The starting design is a helical minibinder of 74 residues that rests its second and fourth helices against a bacterial SnoaL-like domain-containing protein.

Target: MNSQDAQRLQQLEDQQDARVCISNYMRLCDQLETPATVRAIGALFTTNACWEGVGEPYATRLGRHVGRSAIESMMAGYVKTPAHFAMNAHFLCSEALIQQPDGLLFGRWLMLQTSSFTAGGSHLNAAELNVEFRREAGVMRMHHFTTRNLFSRPVDHWHAADVLPVPDNK

Starting binder: DDFDDIEFNESMYDLFDELQAVIDEFLRDKDADLDDVIAEMNGVDFGEDISEEERDDIFELAEEVLEILARLRR

A model of the two together, with the target as the first chain:
Amino acid sequence: MNSQDAQRLQQLEDQQDARVCISNYMRLCDQLETPATVRAIGALFTTNACWEGVGEPYATRLGRHVGRSAIESMMAGYVKTPAHFAMNAHFLCSEALIQQPDGLLFGRWLMLQTSSFTAGGSHLNAAELNVEFRREAGVMRMHHFTTRNLFSRPVDHWHAADVLPVPDNK
Amino acid sequence: DDFDDIEFNESMYDLFDELQAVIDEFLRDKDADLDDVIAEMNGVDFGEDISEEERDDIFELAEEVLEILARLRR
Repeated sequence: MNSQDAQRLQQLEDQQDARVCISNYMRLCDQLETPATVRAIGALFTTNACWEGVGEPYATRLGRHVGRSAIESMMAGYVKTPAHFAMNAHFLCSEALIQQPDGLLFGRWLMLQTSSFTAGGSHLNAAELNVEFRREAGVMRMHHFTTRNLFSRPVDHWHAADVLPVPDNK
Repeated sequence: DDFDDIEFNESMYDLFDELQAVIDEFLRDKDADLDDVIAEMNGVDFGEDISEEERDDIFELAEEVLEILARLRR
């Protein structure tokens, strides 16, 4: 394998690892119920990573959290009894990964979140995500995560128990 | 109940750092076997001023973290 091929392979692996990283972050956020889940989320960020809301209202409402421990503390606020979410699902869309010549890797997504709360009500939320990734200790991690609000709206009735029709198997 | 209720001394922070290294190794190796990594973790030495109960709580948390991360690979 020549050096151009090796560099191209490394770039493809870095891009795949970044996709896996942010996909795993969303999967963990959808199941954010235990201290172990908070710690697993923290492992997806670099030691000195930044997580922040940008623009209004997110700069004020979500704030800026610097360091893995601060990010974990913010996430731990969702670990409650009874659970904060009755249902939570994040959808990553419209991916754009940008490999820089010096090895920096940036990703941008639109994110849709559908949720229902244990206290009642349902919400549809959309944001634009911009993420800088870095390989730390051999692990691809998020180093700077930003979320910018597009919209957030209460919605009716998906928290209602409507059964998906399936064929009768008898 | 949860790990946040436990007060930590310096030896417990050192043990956390060693267990973090095990977690990092698992993440680094996409083909790592969960049982082998857990076995390596159980060999981590802890300081003389950590009670057996404190050690067990930290190891249980770390094992739960490793199990979560392993599930993400399936």

On binder helix 2, Gln20 hydrogen-bonds to target Arg39, Asp24 forms a salt bridge with Arg141, and Leu27 and Arg28 meet the target's 137–139 stretch. Just beyond, binder Lys30 pairs with target Asp17. Helix 4 lays Leu61, Val65, Ile68 and Leu69 along the target helix carrying Ala36 and Ala40, with Leu72 near target Arg27. All structures and effects here are computed predictions, not measurements. Mutations always refer to the binder, and the baseline is the best design so far.

The first mutant combines p.Glu64Met and p.Leu69Phe. Glu64 grazes target Ala36, and Leu69 sits on Ala40. Relative to the baseline, the pair greatly weakens the predicted association. No reliable pose emerges, and neither mutation can be singled out.

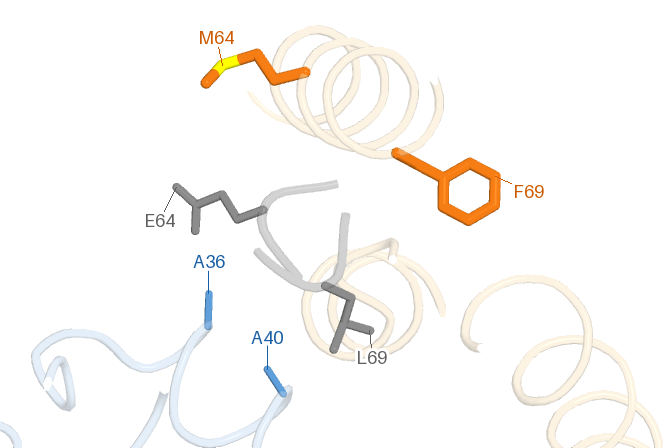
p.Glu64Met and p.Leu69Phe overlaid on the earlier pose by target Ala36 and Ala40, with old side chains gray, new ones orange and target residues blue. These views use one predicted model apiece and draw its polar contacts as dashes; the discussion ignores those that don't recur across predictions.

If we introduce p.Leu69Val alone at that Ala40 contact, we see much looser predicted binding. Valine is shorter and less comfortable in a helix, but without a trustworthy pose that explanation is a guess.

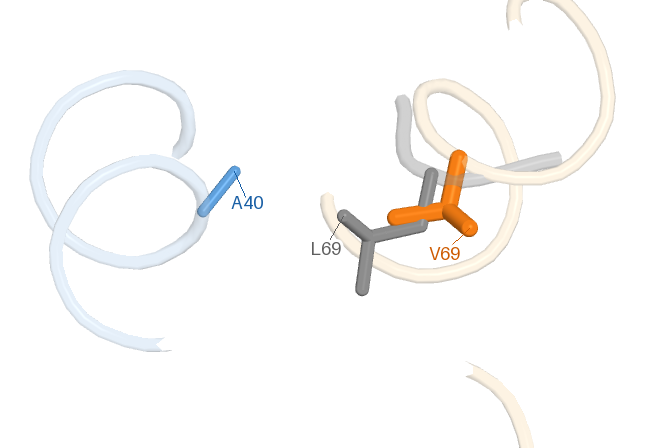
p.Leu69Val overlaid on the earlier pose by target Ala40.

Next come p.Tyr13Glu and p.Arg28Lys. Tyr13 has no consistent partner, while Arg28 touches target Gly138 and hydrogen-bonds to the Ala137 backbone. The pair seems to help predicted binding and becomes the baseline. Glu13 forms a salt bridge with target Arg39, and binder Phe16 now leans on that arginine as Gln20 lets go. Lys28 keeps only the Gly138 contact. The new charge pair is the likelier contributor.

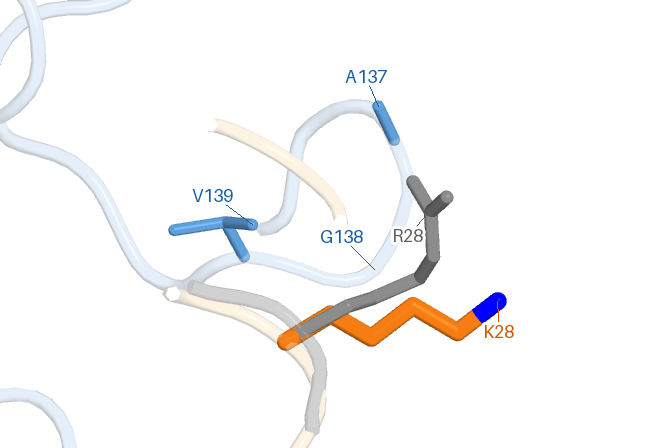
p.Arg28Lys beside target Ala137, Gly138 and Val139.

When p.Leu69Ile, over target Ala40, and p.Arg71Leu, at a glancing contact with target Arg27, enter the baseline, predicted binding holds steady. Ile69 has no consistent contact and Leu71 stays peripheral, so losing the Ala40 contact cannot by itself explain the valine result. The baseline stays.

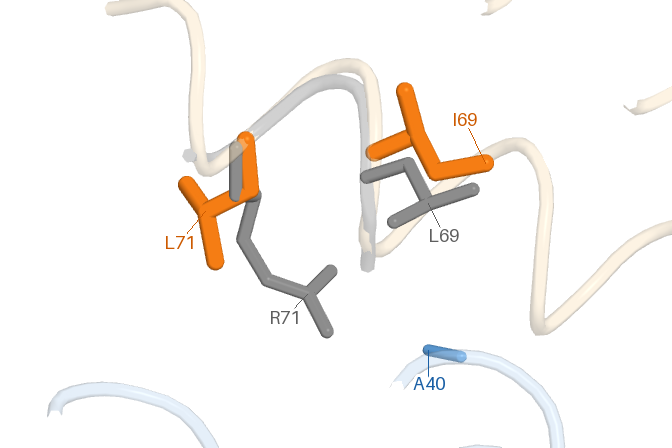
p.Leu69Ile and p.Arg71Leu with target Ala40.

The p.Asp24Met mutant replaces the partner of target Arg141 and is predicted to bind about equally. Met24 lies against Ala43 and Val139, binder Gln20 reaches Ala43, and Lys28 moves from Gly138 to Val139. Binder Leu27 loses Val139, and the Lys30 salt bridge disappears. New packing may offset the losses, but the mutation is not kept.

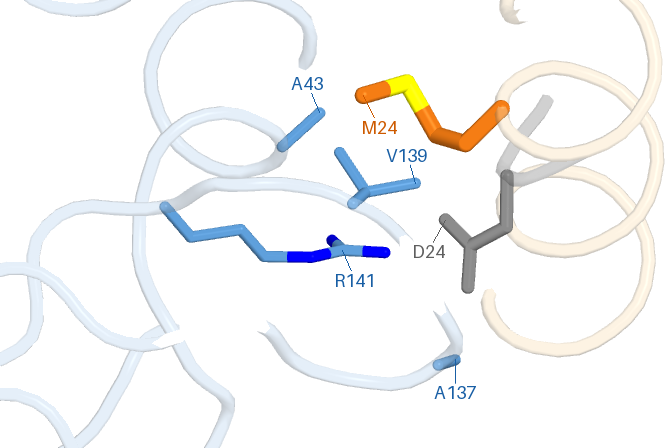
p.Asp24Met among target Ala43, Ala137, Val139 and Arg141.

Now take p.Phe3Leu, at a position with no regular target contact, and p.Lys28Arg, beside target Gly138. According to the structural model, they leave binding essentially unaffected, and neither is retained. Leu3 finds no partner, while Arg28 recovers the hydrogen bond to the Ala137 backbone. That bond evidently adds little, which points to Glu13 as the source of the earlier gain.

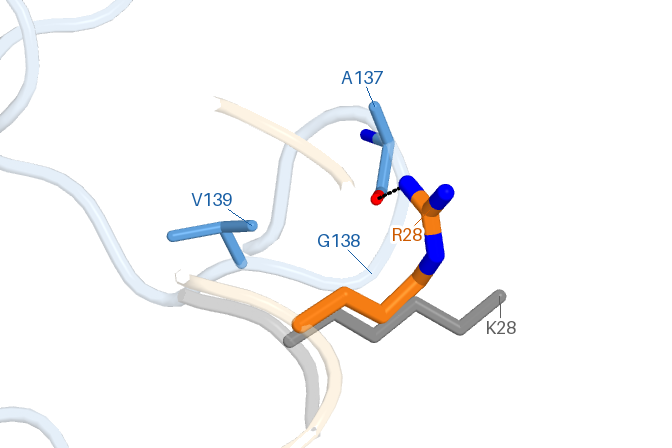
p.Lys28Arg beside target Ala137, Gly138 and Val139.

The pair p.Phe16Val and p.Asp24Leu replaces the ring on target Arg39 and the acid on Arg141. Relative to the baseline, it sharply weakens the predicted association. The model finds no convincing pose. Disturbing both arginine contacts at once may be too much.

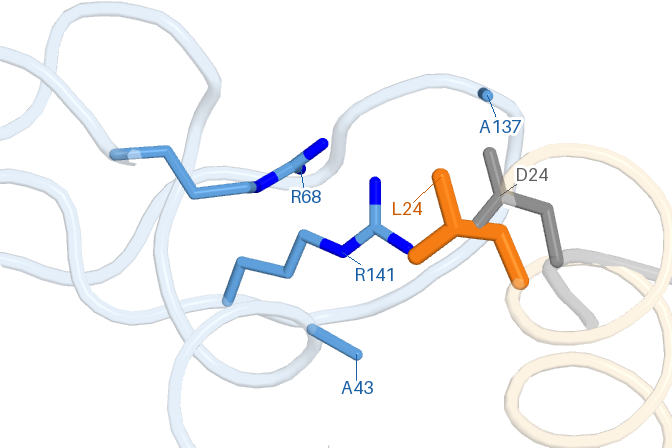
p.Asp24Leu overlaid on the earlier pose near target Ala43, Arg68, Ala137 and Arg141.

If we introduce p.Phe16Tyr at the ring resting on target Arg39, we see tighter predicted binding, and this becomes the baseline. Tyr16 packs against the same arginine. Its more electron-rich, polar ring may suit the positive charge better, though no new contact appears to confirm that.

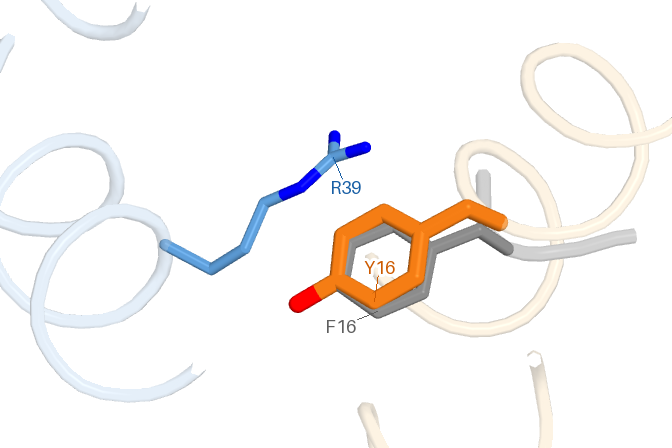
p.Phe16Tyr against target Arg39.

A quick pass on p.Glu13Ile, which replaces the acid paired with target Arg39: it seems to hurt predicted binding. Ile13 makes no lasting contact. This single change supports the idea that the salt bridge matters.

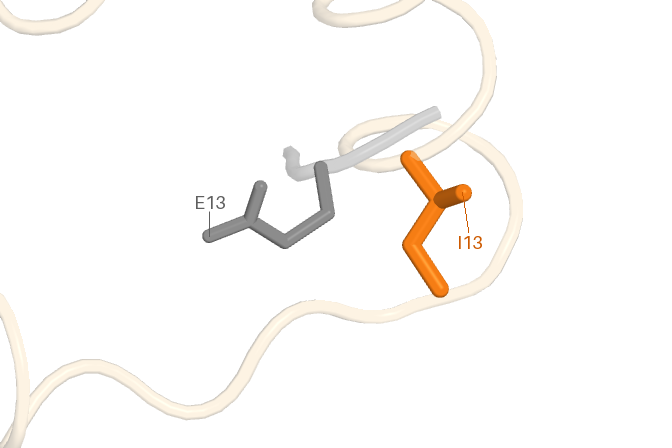
p.Glu13Ile with the old binder overlaid on the new pose and no target residue near enough to draw.

When p.Asp24Met is introduced into the Tyr16 baseline, again replacing the partner of target Arg141, predicted binding declines. Met24 touches Ala43 and Arg141 but cannot pair with the charge. The Val139 packing seen previously is absent, perhaps leaving less compensation. The same mutation can fare differently in a new background.

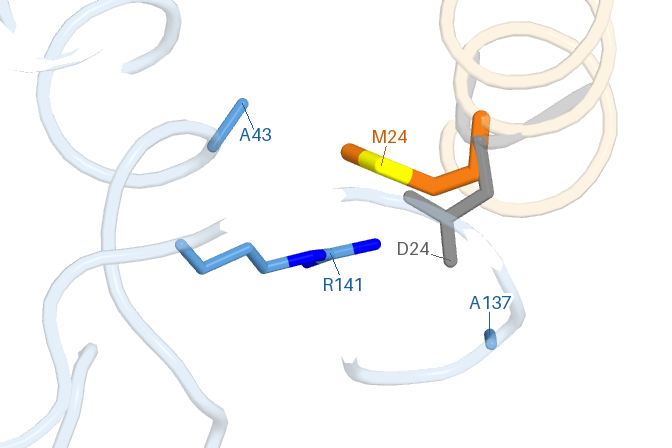
p.Asp24Met near target Ala43, Ala137 and Arg141.

The p.Leu72Arg mutant changes a residue that nestles against target Asn24, Arg27 and Leu28, with a backbone hydrogen bond to Arg27. It is predicted to bind far worse. The pose shifts, and Arg72 touches Ser23, Asn24 and Arg27, without the Leu28 contact or the hydrogen bond. Placing a positive charge beside Arg27 while losing hydrophobic packing is the likely cost.

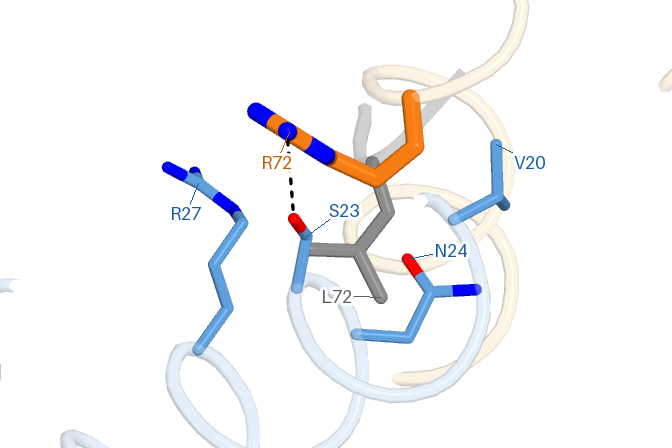
p.Leu72Arg with the old binder overlaid on the new pose, near target Val20, Ser23, Asn24 and Arg27.

Next are p.Gln20His and p.Val65Tyr. Gln20 only brushes target Ala43, Arg68 and Arg141, while Val65 sits against Ala36, Arg39 and Ala40. According to the structural model, the pair greatly decreases binding. Tyr65 keeps those neighbors and His20 reaches Arg39, but the binder shifts, losing the Glu13 and Asp24 salt bridges and Leu27's packing. New contacts, including binder Asp17 with target Arg39, apparently cannot compensate. Tyrosine may be too bulky here, though histidine could share the blame.

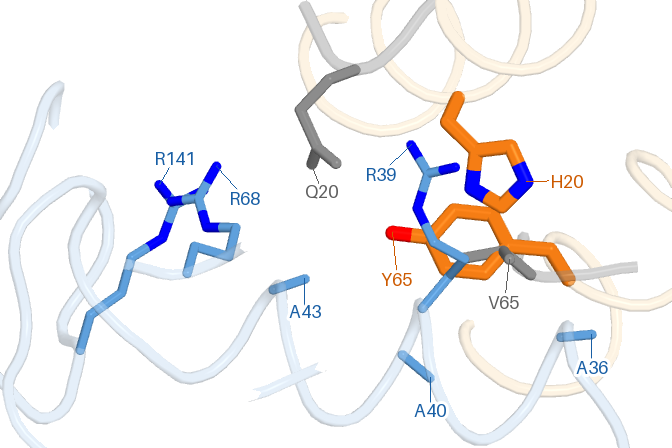
p.Gln20His and p.Val65Tyr with target Ala36, Arg39, Ala40, Ala43, Arg68 and Arg141.

The pair p.Asp24Pro and p.Leu27Tyr alters the contacts with target Arg141 and Val139, respectively. Relative to the baseline, it strongly weakens the predicted association. Tyr27 still touches Val139, and Pro24 meets Ala137 and Val139, but the salt bridge is gone. Proline also lacks the backbone NH a helix needs, making it the more obvious suspect.

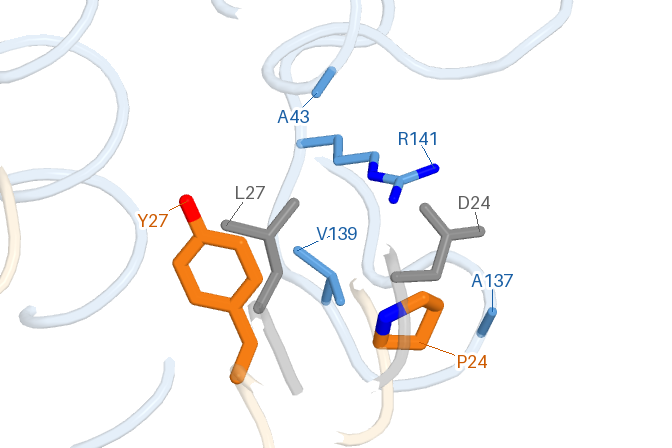
p.Asp24Pro and p.Leu27Tyr near target Ala43, Ala137, Val139 and Arg141.

If we introduce p.Val65Thr against target Ala36, Arg39 and Ala40, we see steady predicted binding, so valine stays. Threonine keeps the Arg39 and Ala40 packing and hydrogen-bonds to the Ala36 backbone. The two residues have similar shapes, suggesting that size matters more here than polarity.

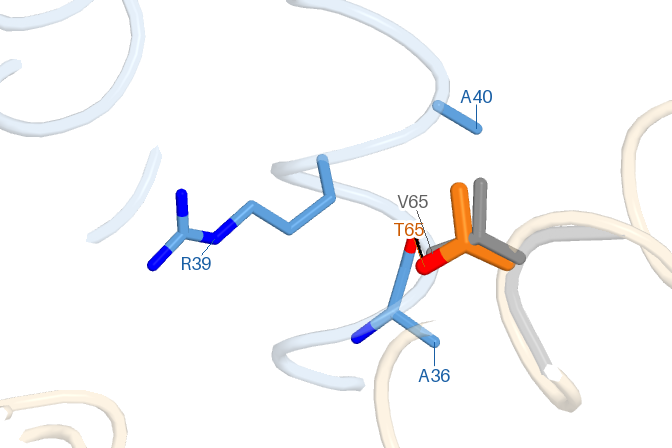
p.Val65Thr against target Ala36, Arg39 and Ala40.

A quick pass on p.Asp2Asn, which has no regular partner, together with p.Leu69Phe, over target Ala40: the pair seems to help predicted binding and becomes the baseline. Asn2 remains unengaged, while Phe69 spreads across Ala40, Ala43 and Leu44. Covering more of this hydrophobic patch probably explains the gain, although Phe69 is not tested alone. Its poor showing in the first mutant may reflect Met64 or the earlier background.

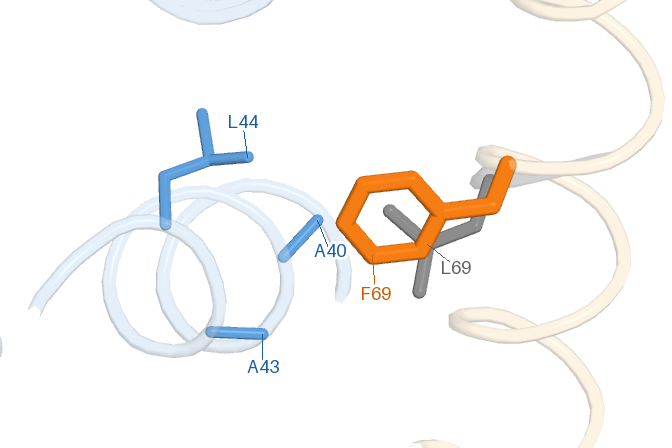
p.Leu69Phe against target Ala40, Ala43 and Leu44.

When p.Glu13Asp, at the salt bridge to target Arg39, and p.Ile68Asp, over Ala36 and Ala40, enter the baseline, predicted binding declines steeply. Asp13 has no consistent contact, probably because it is too short. Asp68 leaves the alanines and touches Leu28, a poor match for a charge. Either change could be costly.

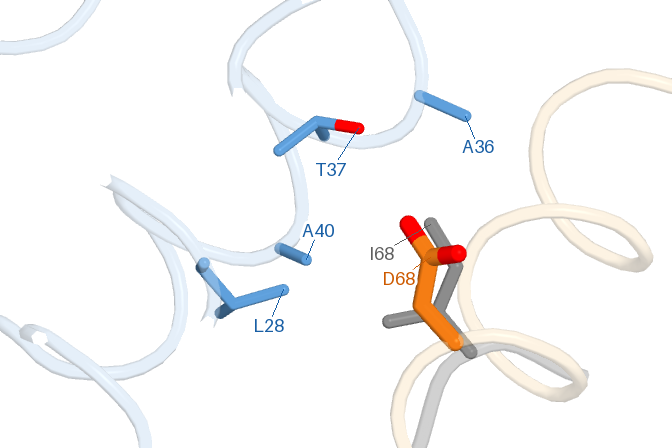
p.Ile68Asp near target Leu28, Ala36, Thr37 and Ala40.

The mutant with p.Glu7Leu and p.Leu61Gln changes a loop residue with no steady partner and a leucine lying on target Pro35, Ala36 and Arg39. It is predicted to bind much worse. Leu7 finds no partner, Gln61 loses Pro35, and the Glu13 salt bridge breaks. Leu61 may help hold the arrangement around Arg39, though an indirect effect of Leu7 cannot be excluded.

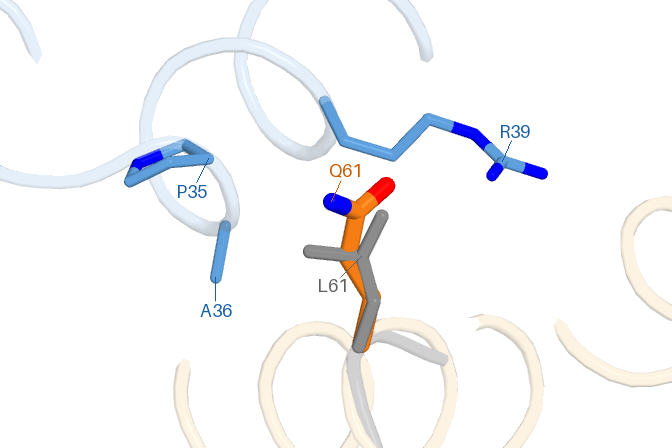
p.Leu61Gln beside target Pro35, Ala36 and Arg39.

The best design carries p.Asp2Asn, p.Tyr13Glu, p.Phe16Tyr, p.Arg28Lys and p.Leu69Phe. It is predicted to bind far better than the start, with a confidently modelled interface.

Final binder: DNFDDIEFNESMEDLYDELQAVIDEFLKDKDADLDDVIAEMNGVDFGEDISEEERDDIFELAEEVLEIFARLRR

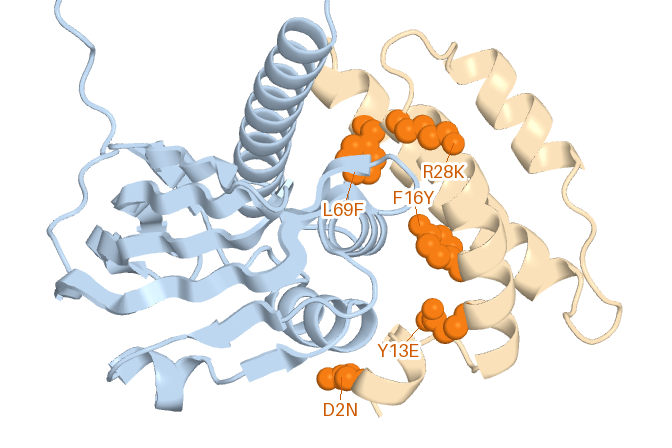
The final complex, with the target pale blue, the binder pale orange and the changed side chains as orange spheres.

For this target, the predictions favor a binder that pairs acids with its arginines and covers the nearby hydrophobic surface. On helix 2, that means glutamate at 13 and tyrosine at 16 for target Arg39, aspartate at 24 for Arg141, and leucine at 27 on Val139. Position 28 accepts lysine or arginine. On helix 4, the favored set is Leu61 by target Pro35, a compact valine or threonine at 65, Ile68 over Ala36 and Ala40, Phe69 reaching Ala43 and Leu44, and Leu72 against Leu28.

The clearest things to avoid are positive charge at binder position 72, valine at 69, and giving up the salt bridges from 13 and 24. With less certainty, because they appear only in double mutants, the predictions also disfavor proline in helix 2, a bulky ring at 65, and polar or charged replacements at 61 and 68.